Fitting a minibinder to a Tim44-like domain

This site posed the problem of covering a broad hydrophobic surface with two helices. The target, a Tim44-like domain-containing protein from flowering plants (Mesangiospermae), presented aliphatic and aromatic side chains on its strands and neighbouring helices, with a few charged groups among them.

Target sequence: MGVAETLKKYCFPEVIELCKAEHGSYQSNGIFFDNKILHISDVEVRETKMMGNSPIIILAFQTQQVYCVRDRHGSITEGSQDTIHTVYYAWAMQLVDAEELGDGALYPIWRLREMQQFGVQALI

Starting binder, 64 residues: QDFSDEEDQNFFELLIKIMKKIYSQAQKLLEEEGDDDKFSKAALKSLKIMLAEMKKVLDEQKSN

Computed backbone of the complex, before any changes:
Amino acid sequence: MGVAETLKKYCFPEVIELCKAEHGSYQSNGIFFDNKILHISDVEVRETKMMGNSPIIILAFQTQQVYCVRDRHGSITEGSQDTIHTVYYAWAMQLVDAEELGDGALYPIWRLREMQQFGVQALI
Amino acid sequence: QDFSDEEDQNFFELLIKIMKKIYSQAQKLLEEEGDDDKFSKAALKSLKIMLAEMKKVLDEQKSN
Repeated sequence: MGVAETLKKYCFPEVIELCKAEHGSYQSNGIFFDNKILHISDVEVRETKMMGNSPIIILAFQTQQVYCVRDRHGSITEGSQDTIHTVYYAWAMQLVDAEELGDGALYPIWRLREMQQFGVQALI
Repeated sequence: QDFSDEEDQNFFELLIKIMKKIYSQAQKLLEEEGDDDKFSKAALKSLKIMLAEMKKVLDEQKSN
């Protein structure tokens, strides 16, 4: 199973479609992100709620990422390979019951339902 | 389909780290309260299986 197939298994299609649309929009405008994730913080469980019979967990965490944006020719247009940002995220994960999965599934699967970036801070 | 290989790998690694944290949090709650109402043993098993599968996919990517 490849990476794309694995992402489709563990992400709701709306998440994948949003990521594809954002990627395509930036690419068509000649904007290419060369950001690397250097560190991921401990994850805090902010909230647990139910959607029908399915649990949803809201997670908060932060990353440290290289902030480096390039054009079509590979020239840096913003940031640098040494510029580091702290990026704050909130993710919603949903436990999808085996009966909803079909295909004779034997156990439920956690899927990423929503991603939000809610803050960026430059390190000095 | 339209994801670059680098973006797919970064996203996948982030997802795996998040899942490990969820599993650790759920396991801690189970140890403190037994089969608590927030996480069932089946939910924890599902997470463990998912993490093993994702690790295998990532290891195959590095080998290539």

The binder's first helix lay mainly against the target's strands, around Ile40, Phe61 and Trp91. Its second helix met the target's Val3, Tyr10 and Trp110. All structures and effects on binding here were computed by a structure prediction model, so they are presumably sensible estimates, but none was measured. Each trial mutated the best binder so far, the current lead, and was compared with it.

1. Mutating leucine 14 to phenylalanine gave a large predicted gain. From the first helix, leucine had touched the target's Ile37, Ile40 and Trp91. The ring kept these and also reached Phe61, Thr63 and Tyr89, probably filling an aromatic pocket more completely. Although the binder's Phe11 lost some contacts, this design became the current lead.

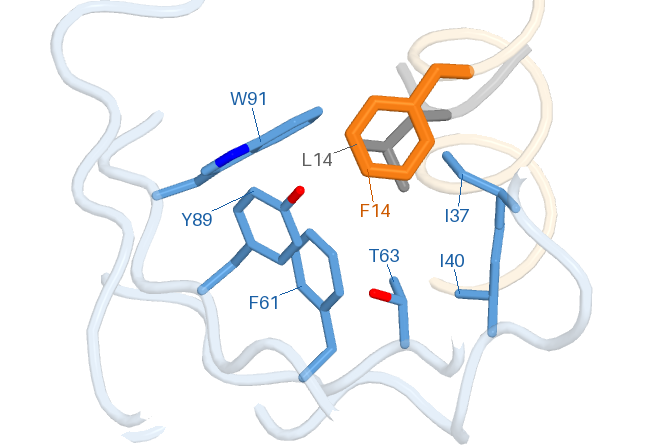
Leucine 14 (gray, old) to phenylalanine (orange, new), with target residues in blue, including Phe61, Tyr89 and Trp91. In every panel, a dashed line is a polar contact in that particular model; the text goes by what most predictions agree on, which may be fewer bonds.

2. Changing methionine 50 to leucine greatly reduced predicted binding. Methionine, on the second helix, had rested against the target's Tyr10, and the variant could not be placed reliably. A flexible, unbranched chain may fit beside that ring better than a branched one.

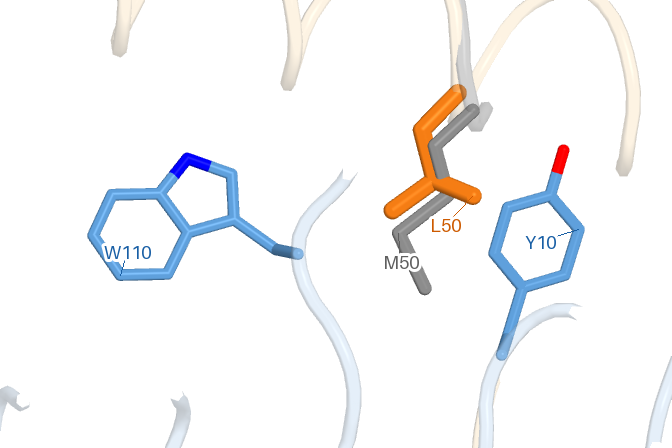
Methionine 50 to leucine, near target Tyr10 and Trp110.

3. With phenylalanine 14 to isoleucine and lysine 38 to valine, the design ranked lower. Ile14 no longer reached the target's Ile37, Thr63 or Tyr89, while Val38, in the binder's loop, settled against target Thr48, Pro55 and Ile57. Losing the ring plausibly outweighed the new loop contacts, though the mutations were not tested separately.

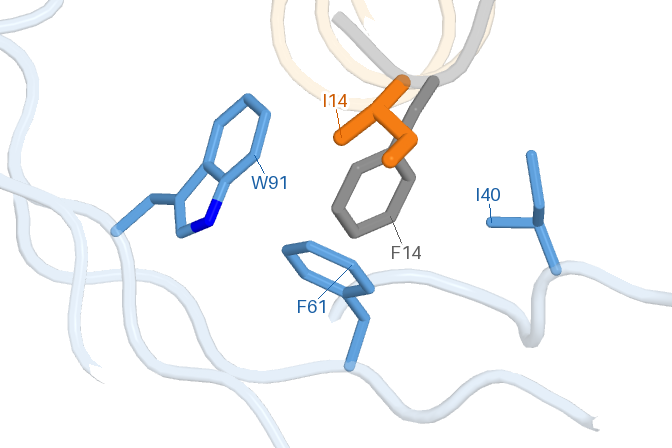
Phenylalanine 14 to isoleucine, with the old binder laid onto the new pose, beside target Ile40, Phe61 and Trp91.

4. Isoleucine 18 to glutamine with lysine 21 to glutamate produced a large predicted loss, and no dependable pose. Ile18 had touched the target's Ile40, Val43, Phe61 and Trp91, and Lys21 had hydrogen-bonded to the Ile40 backbone. Burying an amide or bringing a negative charge near target Asp42 could each have been costly.

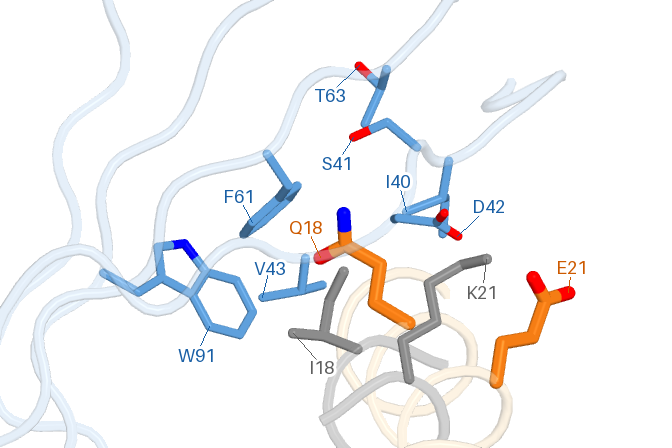
Isoleucine 18 to glutamine and lysine 21 to glutamate, laid onto the earlier pose, near target Ile40, Asp42 and Phe61.

5. The methionine 54 to arginine variant ranked far lower. Met54 had also leaned on the target's Tyr10, and with arginine the binder's placement became uncertain. The charged group was probably ill suited to this close, largely nonpolar contact.

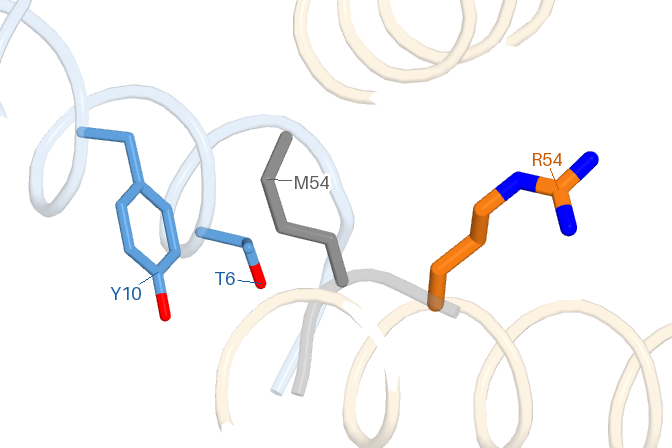
Methionine 54 to arginine, beside target Thr6 and Tyr10.

6. Mutating lysine 21 to phenylalanine sharply reduced predicted binding, leaving no trustworthy model of the complex. Lysine had lain along the target's Ile40, Ser41 and Val43 while donating a hydrogen bond to the backbone. A phenyl ring cannot supply that bond, which may explain the loss.

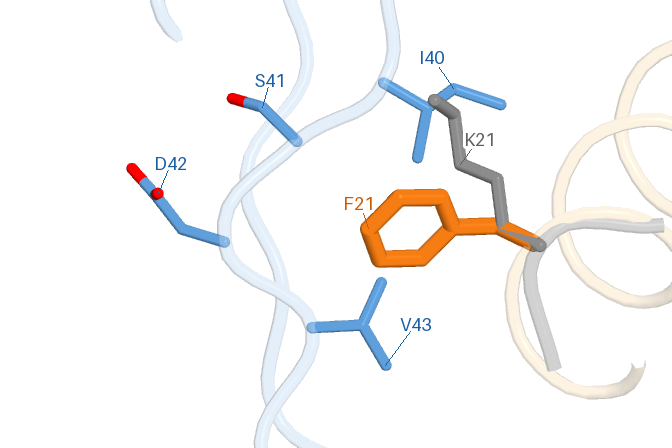
Lysine 21 to phenylalanine, beside target Ile40, Ser41, Asp42 and Val43.

7. Together, glutamate 6 to lysine and isoleucine 22 to leucine improved predicted binding, and both were carried forward. Residue 22 kept target Leu59 and exchanged Val43 for Ile57, while residue 6 made no lasting contact in either form. Leucine's shape may have suited the strands better, but an indirect effect of the charge reversal could not be excluded.

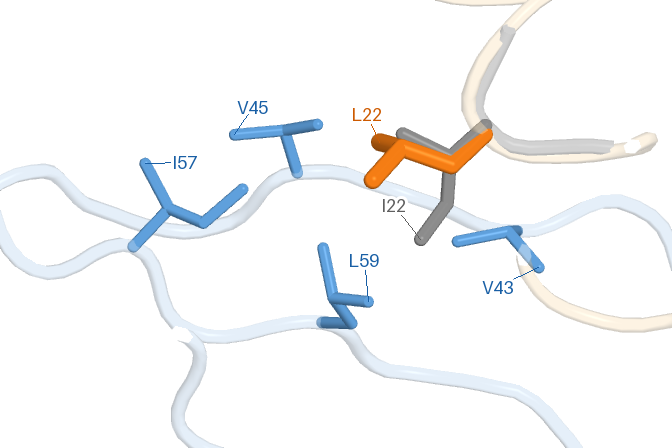
Isoleucine 22 to leucine, among target Val43, Val45, Ile57 and Leu59.

8. Pairing lysine 21 to leucine with methionine 50 to histidine brought a predicted loss. Leu21 still touched the target's Ile40 and Val43 but gave up Ser41 and the backbone hydrogen bond. His50 kept target Tyr10 and added Tyr107 and Ile109. These extra neighbours apparently did not offset the missing bond, the more polar ring, or both.

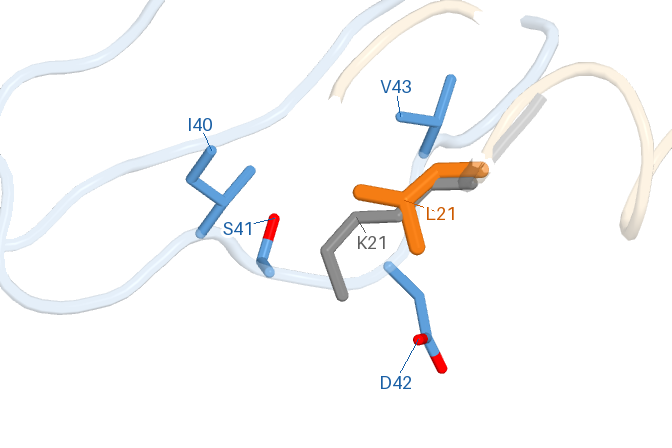
Lysine 21 to leucine, near target Ile40, Ser41 and Val43.

9. After isoleucine 18 to threonine and serine 46 to alanine, predicted binding was essentially unchanged, and the current lead stayed. Thr18 held the target's Phe61 and Trp91 but not Ile40 or Val43, and Ala46 lost serine's hydrogen bond to the backbone of target Pro108. Neither that bond nor isoleucine's full bulk seemed essential.

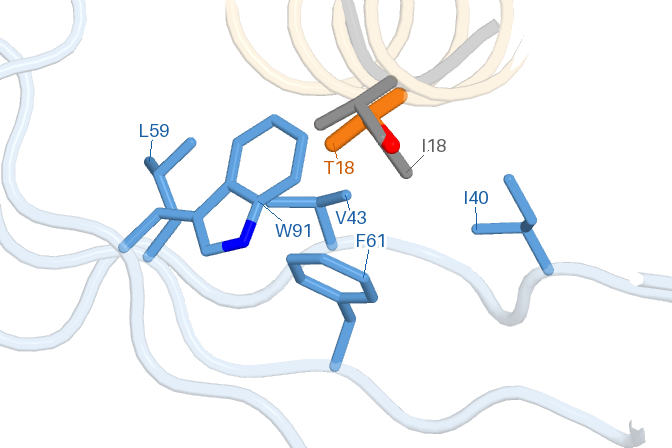
Isoleucine 18 to threonine, near target Ile40, Phe61 and Trp91.

10. A design with phenylalanine 14 to tyrosine and leucine 22 to isoleucine ranked much lower. Tyr14 lost the target's Thr63 and Tyr89, and Ile22 returned from target Ile57 to Val43. The pocket may have had no place for a hydroxyl, although reversing part of trial 7 could also have contributed.

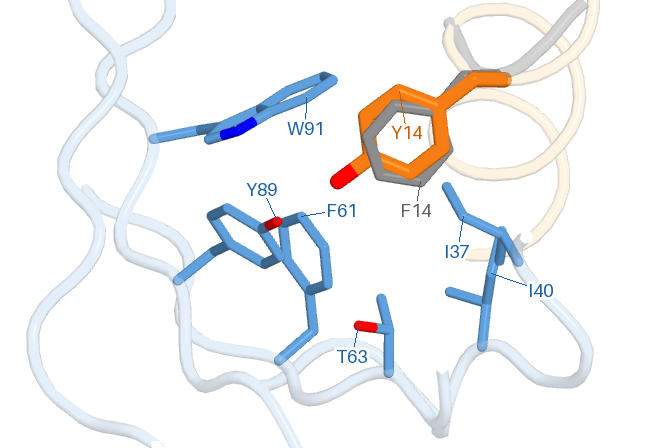
Phenylalanine 14 to tyrosine, among target Phe61, Thr63, Tyr89 and Trp91.

11. Combining isoleucine 18 to tyrosine, lysine 21 to isoleucine, isoleucine 49 to tryptophan and methionine 54 to valine caused a large predicted loss. The original residues had touched the target's Phe61, Ile40, Tyr107 and Tyr10, among others. No reliable pose emerged, so crowding by the new rings and loss of lysine's hydrogen bond remained only possible causes.

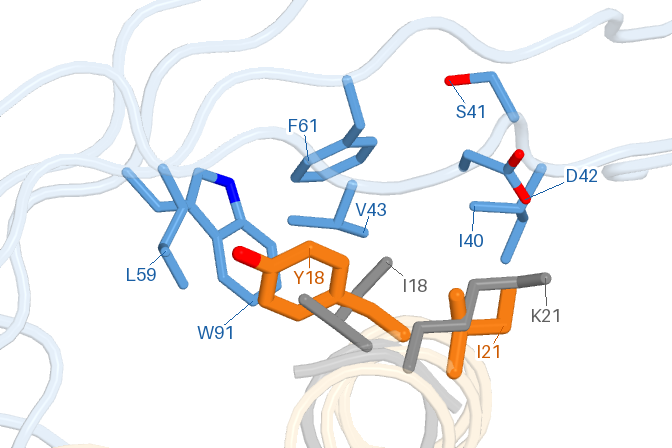
Isoleucine 18 to tyrosine and lysine 21 to isoleucine, near target Ile40, Val43 and Phe61.

12. With phenylalanine 3 to leucine, methionine 19 to tyrosine, methionine 50 to leucine and valine 57 to alanine, predicted binding was greatly reduced. Ala57 only grazed the target's Gly2 and Val3, where valine had packed, but the other positions kept their partners. The contacts thus explained little, though Leu50 alone had been costly in trial 2.

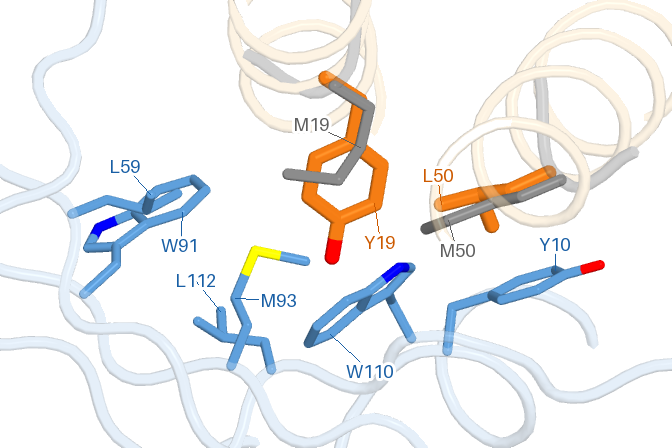
Methionine 19 to tyrosine and methionine 50 to leucine, near target Tyr10, Trp91 and Met93.

13. Changing aspartate 8 to alanine left the ranking about level, and the mutation was not kept. Aspartate had touched the target's Leu7, which alanine scarcely reached. A carboxylate beside a hydrocarbon side chain presumably had little to contribute.

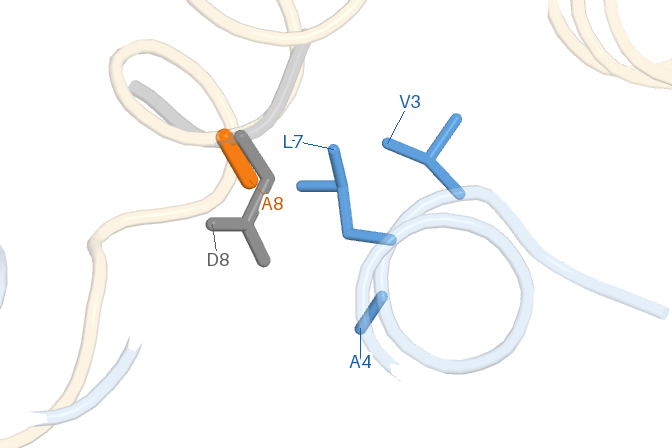
Aspartate 8 to alanine, beside target Val3, Ala4 and Leu7.

14. Phenylalanine 12 to leucine, isoleucine 18 to valine, serine 46 to leucine and isoleucine 49 to serine jointly gave a predicted gain, and all entered the current lead. Leu46 traded a hydrogen bond for nonpolar contact with the target's Leu95 and Pro108. Leu12, Val18 and Ser49 let go of target Thr6, Val43 and Tyr107, respectively. The new packing was a plausible source of the gain, but no variant isolated it.

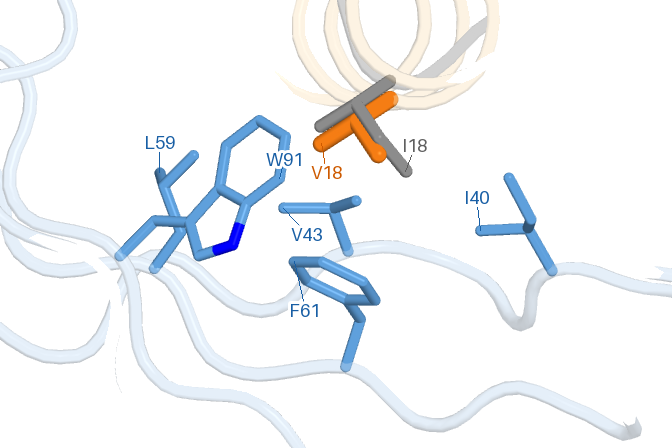
Isoleucine 18 to valine, among target Ile40, Val43, Phe61 and Trp91.

15. The variant carrying glutamate 7 to glutamine, phenylalanine 11 to tyrosine, valine 18 to alanine and glutamate 53 to glutamine ranked far lower and had no clear placement. Glu53 had formed a salt bridge with the target's Lys9 and a hydrogen bond to Tyr10. Removing its charge might have mattered, as might adding a hydroxyl near target Leu7 and Met115 or withdrawing carbon from beside Phe61 and Trp91.

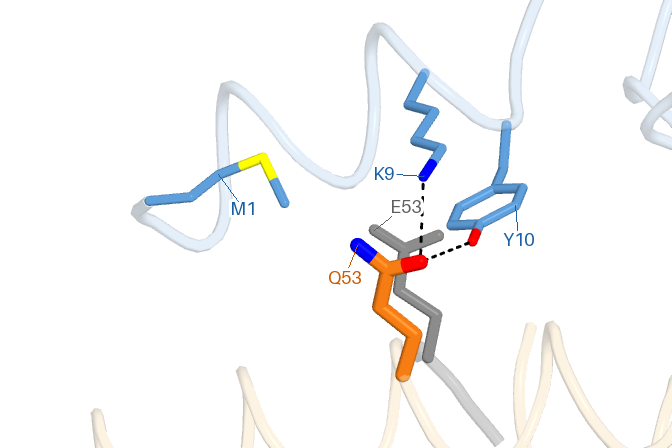
Glutamate 53 to glutamine, beside target Met1, Lys9 and Tyr10.

16. Aspartate 2 to tryptophan, leucine 12 to arginine, valine 57 to asparagine and glutamine 61 to threonine led to a large predicted loss, with the pose unresolved. The binder's Leu12, Val57 and Gln61 had all gathered around the target's Val3. Charged or polar replacements for the leucine and valine probably disrupted that cluster, though no single mutation could be blamed.

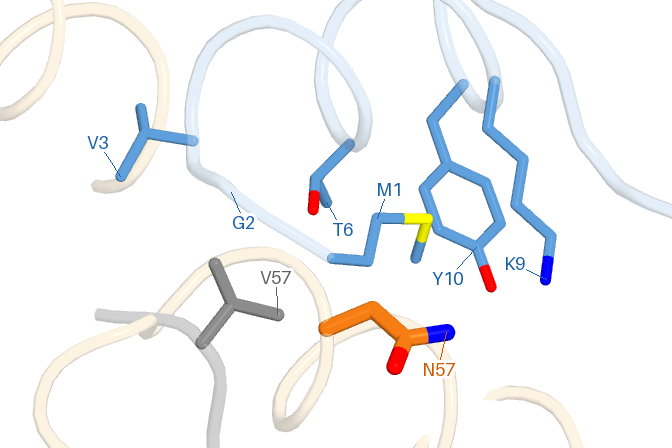
Valine 57 to asparagine, laid onto the earlier pose, near target Gly2, Val3 and Thr6.

17. Mutating methionine 50 to valine strongly reduced predicted binding. Valine still touched the target's Tyr10, but the binder's Met19 lost target Trp91, its Phe39 lost target Ile57, and its Ala43 backbone lost a hydrogen bond to target Trp110. The short, branched side chain may have changed how both helices sat.

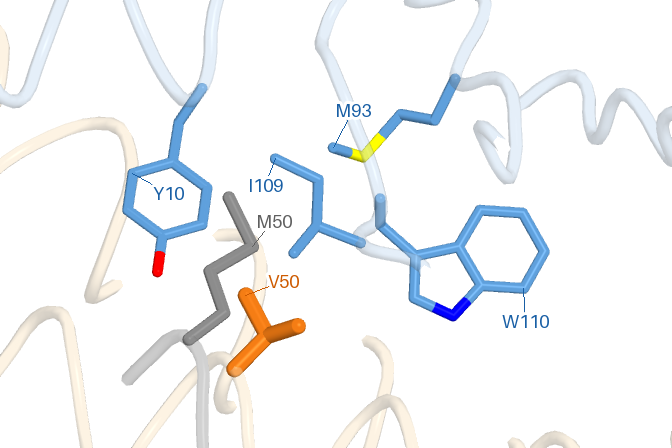
Methionine 50 to valine, among target Tyr10, Met93, Ile109 and Trp110.

The best design overall came from trial 14 and ranked far higher than the start. It differed by Lys6, Leu12, Phe14, Val18, Leu22, Leu46 and Ser49.

Final binder: QDFSDKEDQNFLEFLIKVMKKLYSQAQKLLEEEGDDDKFSKAALKLLKSMLAEMKKVLDEQKSN

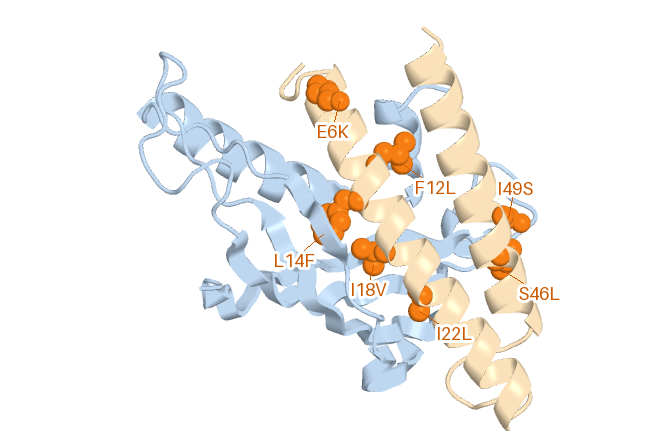
The final complex, with the target pale blue, the binder pale orange and side chains that differ from the start as orange spheres.

For this target, the predictions favored a hydrophobic face fitted by shape. On the binder's first helix, the clearest preference was phenylalanine at 14, reaching the target's Phe61, Tyr89 and Trp91. A modest branched side chain sufficed at binder position 18, and leucine at 22 accompanied a gain. On the second helix, the predictions favored methionines at 50 and 54 against target Tyr10. Leucine at binder position 46 and nonpolar residues at 12 and 57 were supported only by combined mutations.

Among the binder's polar residues, the predictions favored keeping Lys21, which ended in a salt bridge with target Asp42, and, less certainly, Glu53 opposite target Lys9. The clearest things to avoid in the binder were leucine or valine at 50, arginine at 54 and phenylalanine at 21. Tyrosine and isoleucine at 14 also fared poorly, each alongside another mutation.